# Side-chain changes in a minibinder against a PilZ domain-containing protein

An isoleucine on a strand of the target, a PilZ domain-containing protein from Pseudomonadota, lay beneath the fourth helix of a 68-residue minibinder. All structures and outcomes here were model predictions, and experiments might show different effects.

Target sequence: MTNSSVERRKKTRLQCSEGFSASKLNNGTNEFELTSINYTHDGIALFKPQPLPDIDQFEISFDYVLDGETVRIERLPCAIVHVHDSDEGVMYGAAFKLEETSAKQIEDLIRIEEDIALKASMIV

Starting binder: SEESREAIKEFLRELVQIDSAEEQFDHMKEFIKENPELVEEAIEILRQIGGLFAGLAAFFEYLLRAHQ

Here is the predicted structure of the unmutated complex.
Amino acid sequence: MTNSSVERRKKTRLQCSEGFSASKLNNGTNEFELTSINYTHDGIALFKPQPLPDIDQFEISFDYVLDGETVRIERLPCAIVHVHDSDEGVMYGAAFKLEETSAKQIEDLIRIEEDIALKASMIV
Amino acid sequence: SEESREAIKEFLRELVQIDSAEEQFDHMKEFIKENPELVEEAIEILRQIGGLFAGLAAFFEYLLRAHQ
């Protein structure tokens, strides 16, 4: 099922898969899809070929498959704290607002971080 | 080849140890410039790992296309 009110006209420059590799930022009126590049339990690095609007507060959503089940992070408050422009696009550092986040959700964020660290060791 | 596969693994090991997304970005661009024939295989390895690394693969593929 493909549904997009904005299909980026001709093609998507950055292919994003479902689940964790593509995160959604929401600013209350619009939703943006970005590629997740780097992650810790307190923040995430995101990439987009074209810049986001000049708004610095968002809610982020993403799914992560862990042990055959999906851990769902929905509308987690975050702030853009770093921006890096390049010829290829824009990279954003987003910090999660953990003081506004439930203990259960923080636990899930940490479990995701631990699983990513485990999978990274497979490259060794 | 086995030599190519080892070169790719070493590159990926270095890449995942970089804390800065900006430095990862520069490291990937350098790899594309110096080893363009290996990039597609590196992308596929990242895809097979999945999760965050599938996103990194998509980003790497985007960089490859941008340098054509």

Each step changed the parent sequence, meaning the best binder so far, and was compared with it.

## 1. p.Val16Phe + p.Leu52Met

Binder Val16 touched target Ile123, while binder Leu52 rested against target Phe20, Ser36, Ile37, Asn38 and Ile116. The pair appeared to impair predicted binding. No reliable bound structure emerged, so neither change could be singled out.

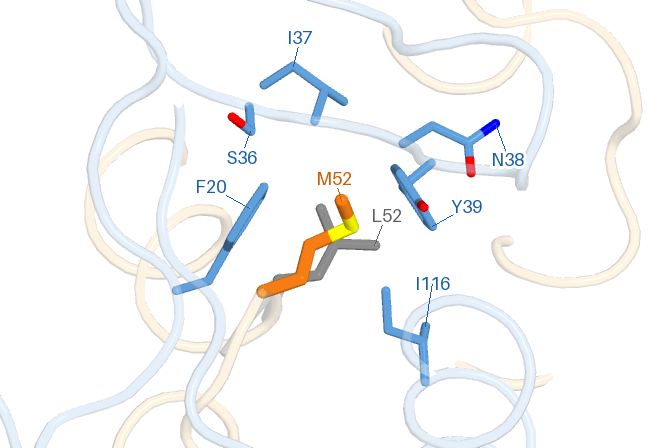
Position 52 in p.Leu52Met, with the old side chain gray, the new one orange and target residues, including Phe20, Ile37 and Ile116, blue. Each close-up shows one of several predicted models, with close polar atoms joined by dashes; some don't hold up in repeat predictions, and the text doesn't count them.

## 2. p.Leu56Arg + p.Glu61Met

Binder Leu56 covered target Ile37, and binder Glu61 had no consistent partner. The combination was unfavorable for modelled binding, and the binder could not be placed reliably. A charge against nonpolar Ile37 was a plausible cause, though it was not tested alone.

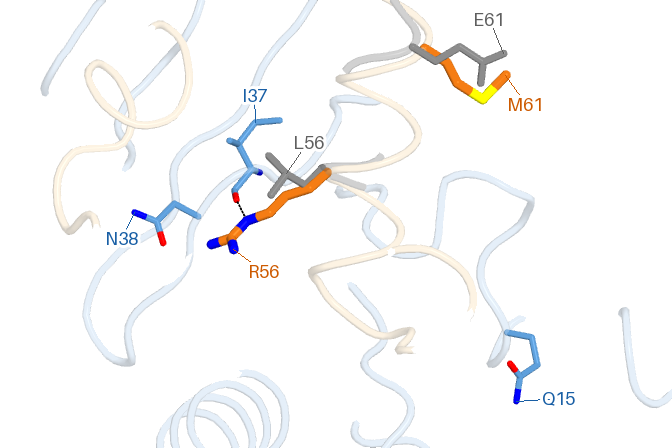
p.Leu56Arg + p.Glu61Met, with target Gln15, Ile37 and Asn38.

## 3. p.Ala58Glu

Binder Ala58, in helix 4, made no lasting target contact. The change seemed to do nothing in the prediction. Glutamate found no partner either, and the parent sequence was kept.

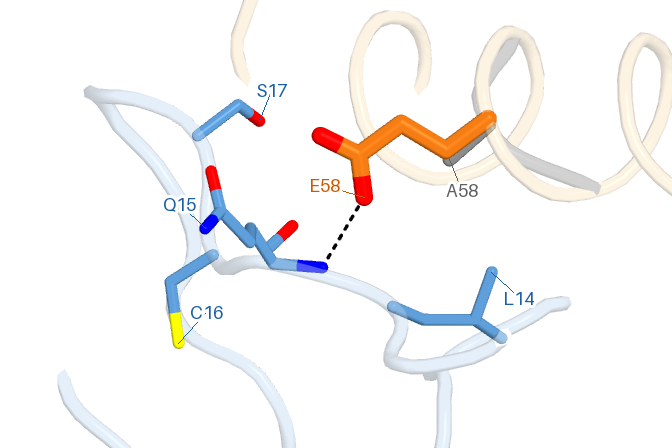
p.Ala58Glu, with target Leu14, Gln15, Cys16 and Ser17.

## 4. p.Ala21Val + p.Ala58Leu

Binder Ala21, in helix 2, touched target Met91, whereas binder Ala58 was free. These changes appeared to weaken predicted binding and left the docking uncertain. Branched valine may have crowded Met91, but a cost from leucine could not be excluded.

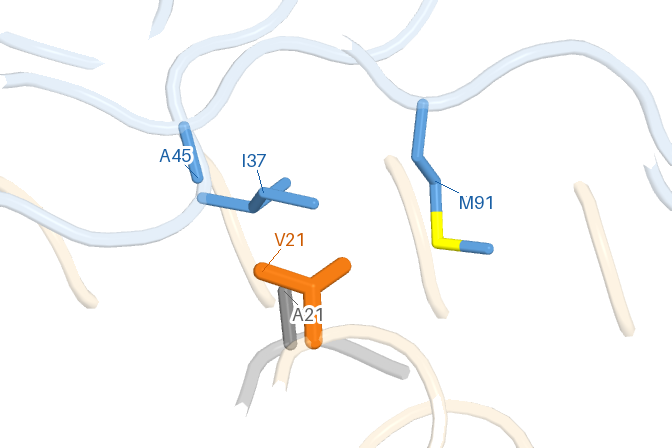
p.Ala21Val, with target Ile37, Ala45 and Met91.

## 5. p.Ala21Ser + p.Leu63Ser

Binder Ala21 and Leu63 lay against target Met91 and Glu88, respectively. The pair was neutral for computed binding and was not retained.

Binder Ser21 kept Met91 and hydrogen-bonded to target Asn38, while binder Ser63 lost Glu88. Elsewhere, binder Asp26 gained a hydrogen bond to target His84, and binder Asp19 lost its bond to Asn38. These and other gains and losses may have cancelled.

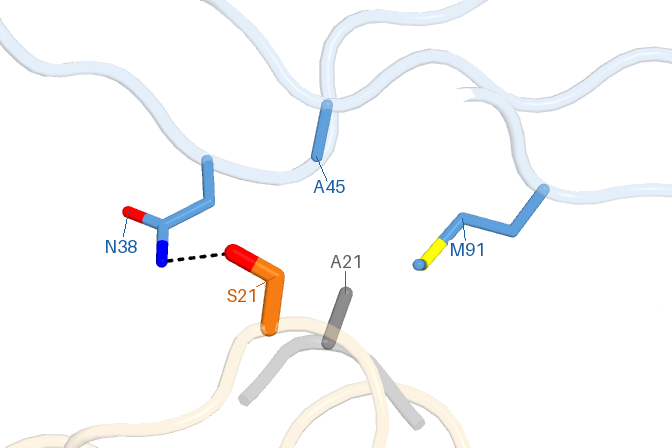
p.Ala21Ser, with target Asn38, Ala45 and Met91.

## 6. p.Ala21Arg + p.Glu22Asp

Binder Ala21 touched target Met91, and the adjacent Glu22 touched target His84. The changes seemed to hurt in the model, which gave no dependable complex. The results with valine, serine and arginine suggested limited room at position 21, although each came with a second change.

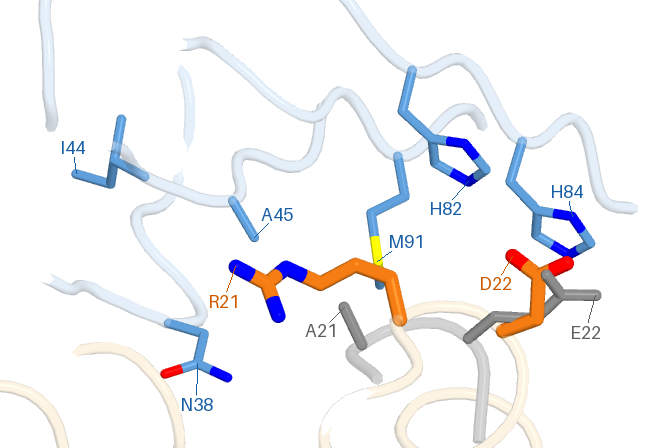
p.Ala21Arg + p.Glu22Asp, with target Asn38, His82, His84 and Met91.

## 7. p.Gly55Ser

Binder Gly55, in helix 4, only grazed target Ser21, Thr35 and Ser36. The change appeared to improve predicted binding greatly and was carried forward.

Serine settled against target Ser21 and hydrogen-bonded to the backbone of target Ser36, although binder Phe59 lost target Met91. The small side chain probably filled a gap while satisfying a polar group on the strand. Replacing glycine may also have steadied the helix.

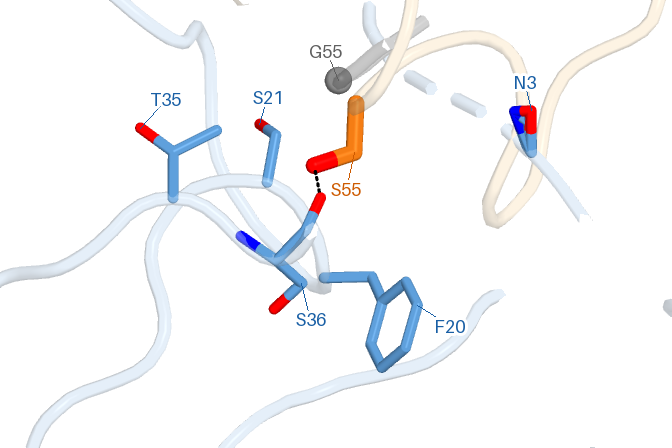
p.Gly55Ser, with target Phe20, Ser21, Thr35 and Ser36.

## 8. p.Phe25Met

Binder Phe25, in helix 2, contacted target Ser86, Glu88 and Met91. The change was favorable for modelled binding and entered the parent sequence.

Methionine kept Ser86 and Met91 but released Glu88. The binder shifted, bringing its Ala21 onto target Ile37 and its Lys29 more closely against Glu88. A flexible chain in place of a rigid ring may have let the helix seat better.

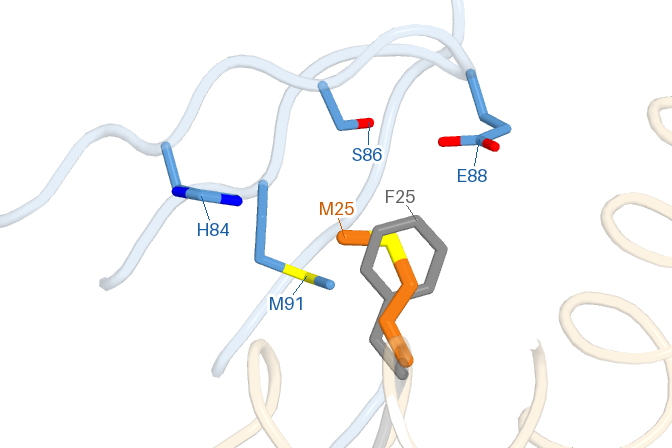
p.Phe25Met, with target His84, Ser86, Glu88 and Met91.

## 9. p.Ile18Val + p.Asp19Asn

In the binder's first loop, Ile18 had no regular partner and Asp19 made a backbone hydrogen bond with target Asn38. The changes seemed to do nothing to predicted binding and were dropped. Valine stayed free and asparagine kept the bond, which evidently did not need the charge.

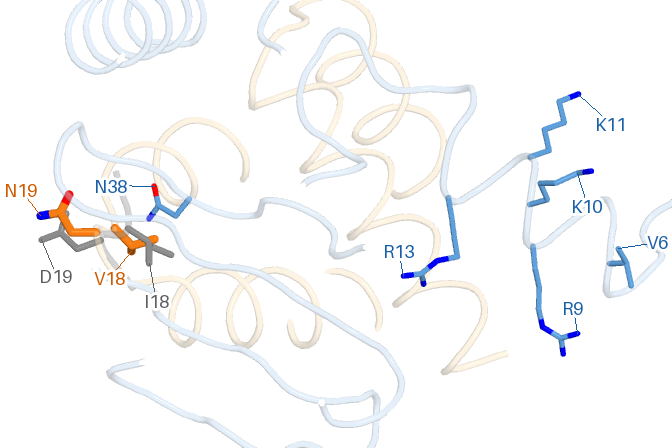
p.Ile18Val + p.Asp19Asn, with target Arg9, Lys10, Arg13 and Asn38.

## 10. p.Leu52Phe

Binder Leu52, early in helix 4, now touched target Ile37, Asn38 and Ile116. The change appeared to impair computed binding. Phenylalanine kept these partners and added target Ser36 and Tyr39, so lost contacts did not explain the result. The ring may have suited the space less well than leucine.

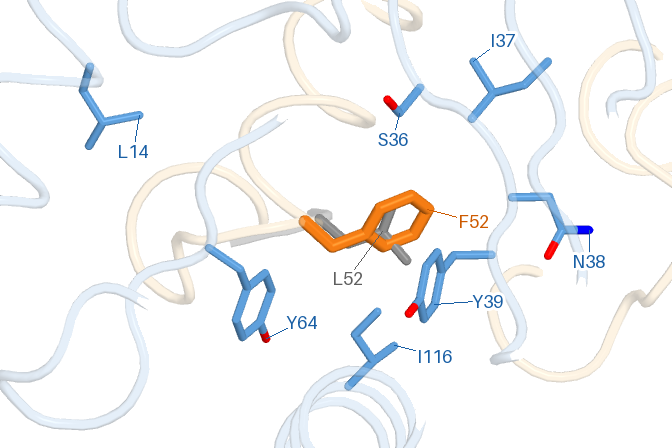
p.Leu52Phe, with target Ser36, Ile37, Asn38, Tyr39 and Ile116.

## 11. p.Arg13Tyr

Binder Arg13, in helix 1, lay against the target's terminal Val124 and hydrogen-bonded to its backbone. The change was neutral for predicted binding and was not kept. Tyrosine preserved the contact without the bond, suggesting that the bond contributed little.

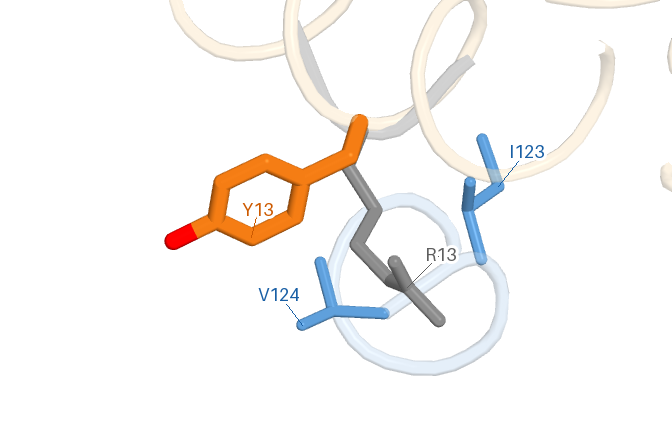
p.Arg13Tyr, with target Ile123 and Val124.

## 12. p.Phe53Pro

Binder Phe53 contacted Ile116, Lys119, Ala120 and Ile123 along the target's C-terminal end. The change seemed to hurt modelled binding. Proline held none of these partners. Losing the ring's nonpolar surface was the likely cause, and proline may also have disturbed helix 4.

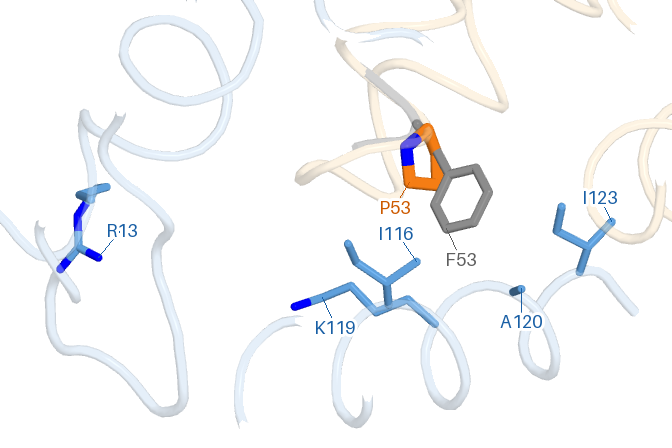
p.Phe53Pro, with target Ile116, Lys119, Ala120 and Ile123.

## 13. p.Ile18Gln

Binder Ile18 had no persistent target contact. The change appeared to have no effect on predicted binding and was set aside. Glutamine merely brushed target Asn38, consistent with a peripheral position.

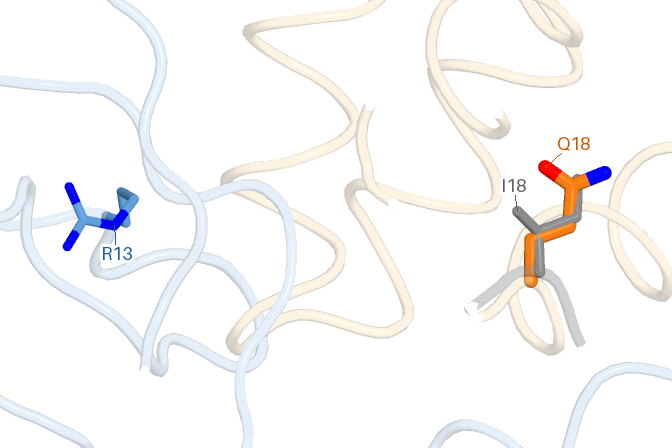
p.Ile18Gln, with target Arg13.

## 14. p.Leu12Ile

Binder Leu12, in helix 1, made only glancing contact with target Ile123. The change was neutral for computed binding, and the parent sequence stood. Isoleucine met Ile123 more fully, but this edge contact apparently mattered little.

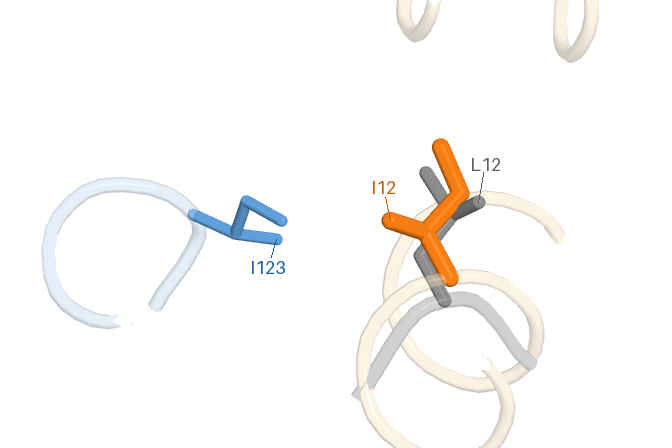
p.Leu12Ile, with target Ile123.

## 15. p.Ile49Leu + p.Phe59Ser

Binder Ile49, in helix 3, touched target Lys119 and Ile123. Binder Phe59 covered target Ile37 and Phe47 and had regained Met91. The changes seemed to hurt predicted binding severely.

Leucine kept only Ile123, serine just skimmed target Thr35 and Ile37, and the binder shifted. Removing the ring from a hydrophobic patch probably caused most of the loss, though the two changes were not separated.

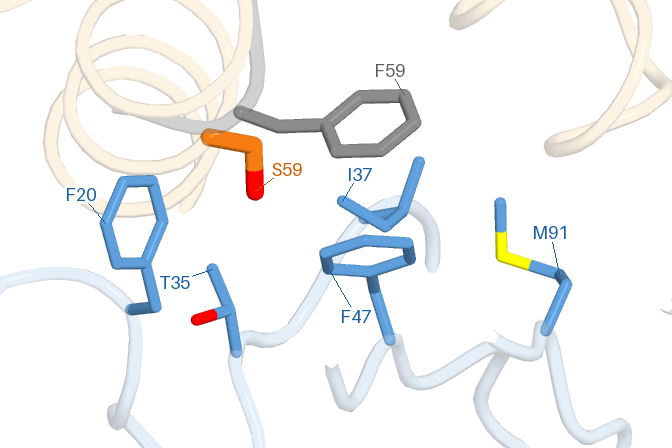
p.Phe59Ser, with target Thr35, Ile37, Phe47 and Met91.

## 16. p.Ala58Arg + p.Ala66Arg

In helix 4, binder Ala58 and Ala66 scarcely reached target Ser21 and Glu88, respectively. The pair appeared to improve modelled binding and was carried forward.

Binder Arg58 formed a salt bridge with target Glu18 and hydrogen-bonded to the backbone of target Phe20. Binder Arg66 lay against Glu88 and bonded to the backbone of target Asp87. Long, positive side chains plausibly suited these acidic loops, which glutamate at 58 had not engaged. Neither arginine was tested alone.

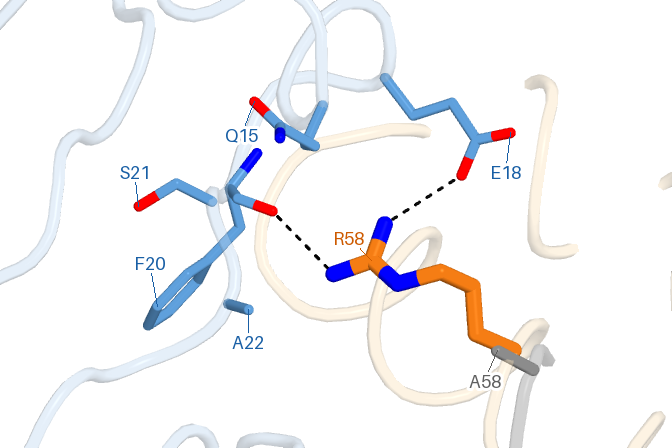
p.Ala58Arg, with target Glu18, Phe20 and Ser21.

## 17. p.Leu52Tyr

Binder Leu52 sat against target Phe20, Ser36, Asn38 and Ile116. The change was strongly unfavorable for predicted binding. Tyrosine gained a hydrogen bond to the backbone of target Ile37, but it lost Ser36, and binder Leu56 lost Ile37. As with phenylalanine, the ring probably fitted poorly, and here it may have disrupted neighboring packing.

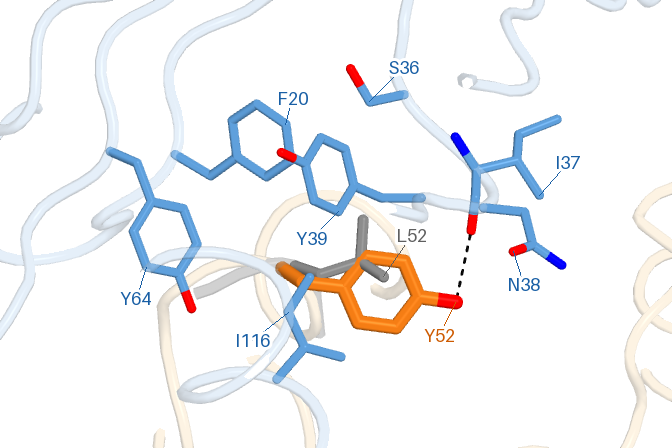
p.Leu52Tyr, with target Phe20, Ser36, Ile37, Asn38 and Ile116.

## 18. p.Glu22Ile

Binder Glu22 rested on target His84. The change seemed to do nothing to computed binding and was not adopted. Isoleucine kept His84, suggesting that this contact needed no charge, while binder Arg58 lost its bond to target Phe20.

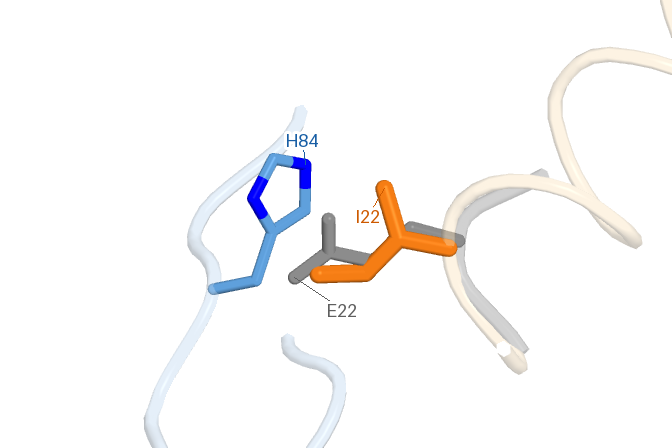
p.Glu22Ile, with target His84.

## 19. p.Leu52Glu

Binder Leu52 again touched target Phe20, Ser36, Asn38 and Ile116. The change appeared to impair predicted binding. Glutamate hydrogen-bonded to the backbones of target Asn38 and Tyr39, but binder Gly51 lost its backbone bond with target Glu18. The new bonds probably did not repay the cost of placing a charge beside Phe20 and Ile116.

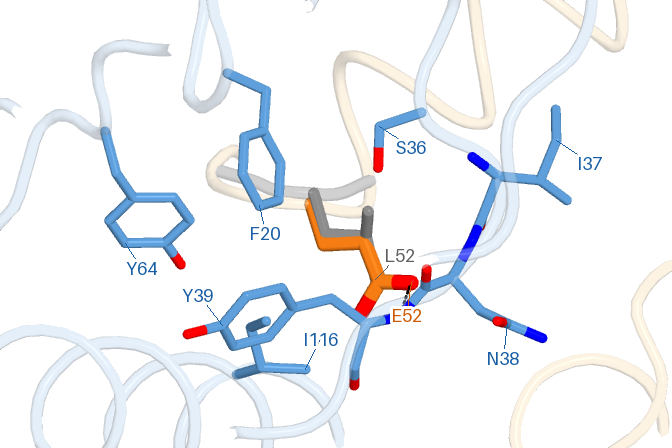
p.Leu52Glu, with target Phe20, Asn38, Tyr39 and Ile116.

## Final design and target preferences

The best design carried p.Phe25Met + p.Gly55Ser + p.Ala58Arg + p.Ala66Arg. It was predicted to bind far better than the starting binder, and its interface was modelled with confidence.

Final binder: SEESREAIKEFLRELVQIDSAEEQMDHMKEFIKENPELVEEAIEILRQIGGLFASLARFFEYLLRRHQ

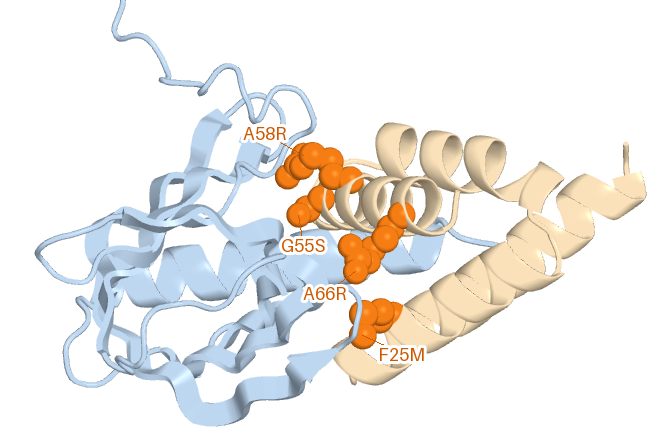
The final complex, with the target pale blue, the binder pale orange and the changed side chains as orange spheres.

The predictions favored a nonpolar core on binder helix 4: Leu52 between target Phe20 and Ile116, Phe53 against the target's C-terminal helix, Leu56 on target Ile37, and Phe59 over target Ile37, Phe47 and Met91. Binder Tyr62 extended this surface to target Phe47 and Pro49 but was never varied.

Around that core, they favored a small hydrogen-bonding serine at binder position 55, facing the backbone of target Ser36, and a flexible methionine at 25 beside target Met91. Arginines at 58 and 66 were favored as a pair, reaching the acidic loops around target Glu18 and Glu88. Binder positions 12, 13, 18, 19 and 22 accepted substitutions without predicted gain.

The predictions argued against aromatic or acidic residues at binder position 52, even when these added contacts, and against proline at 53. Less certainly, because the changes came in pairs, they disfavored bulk at 21, a charge at 56 and loss of the ring at 59.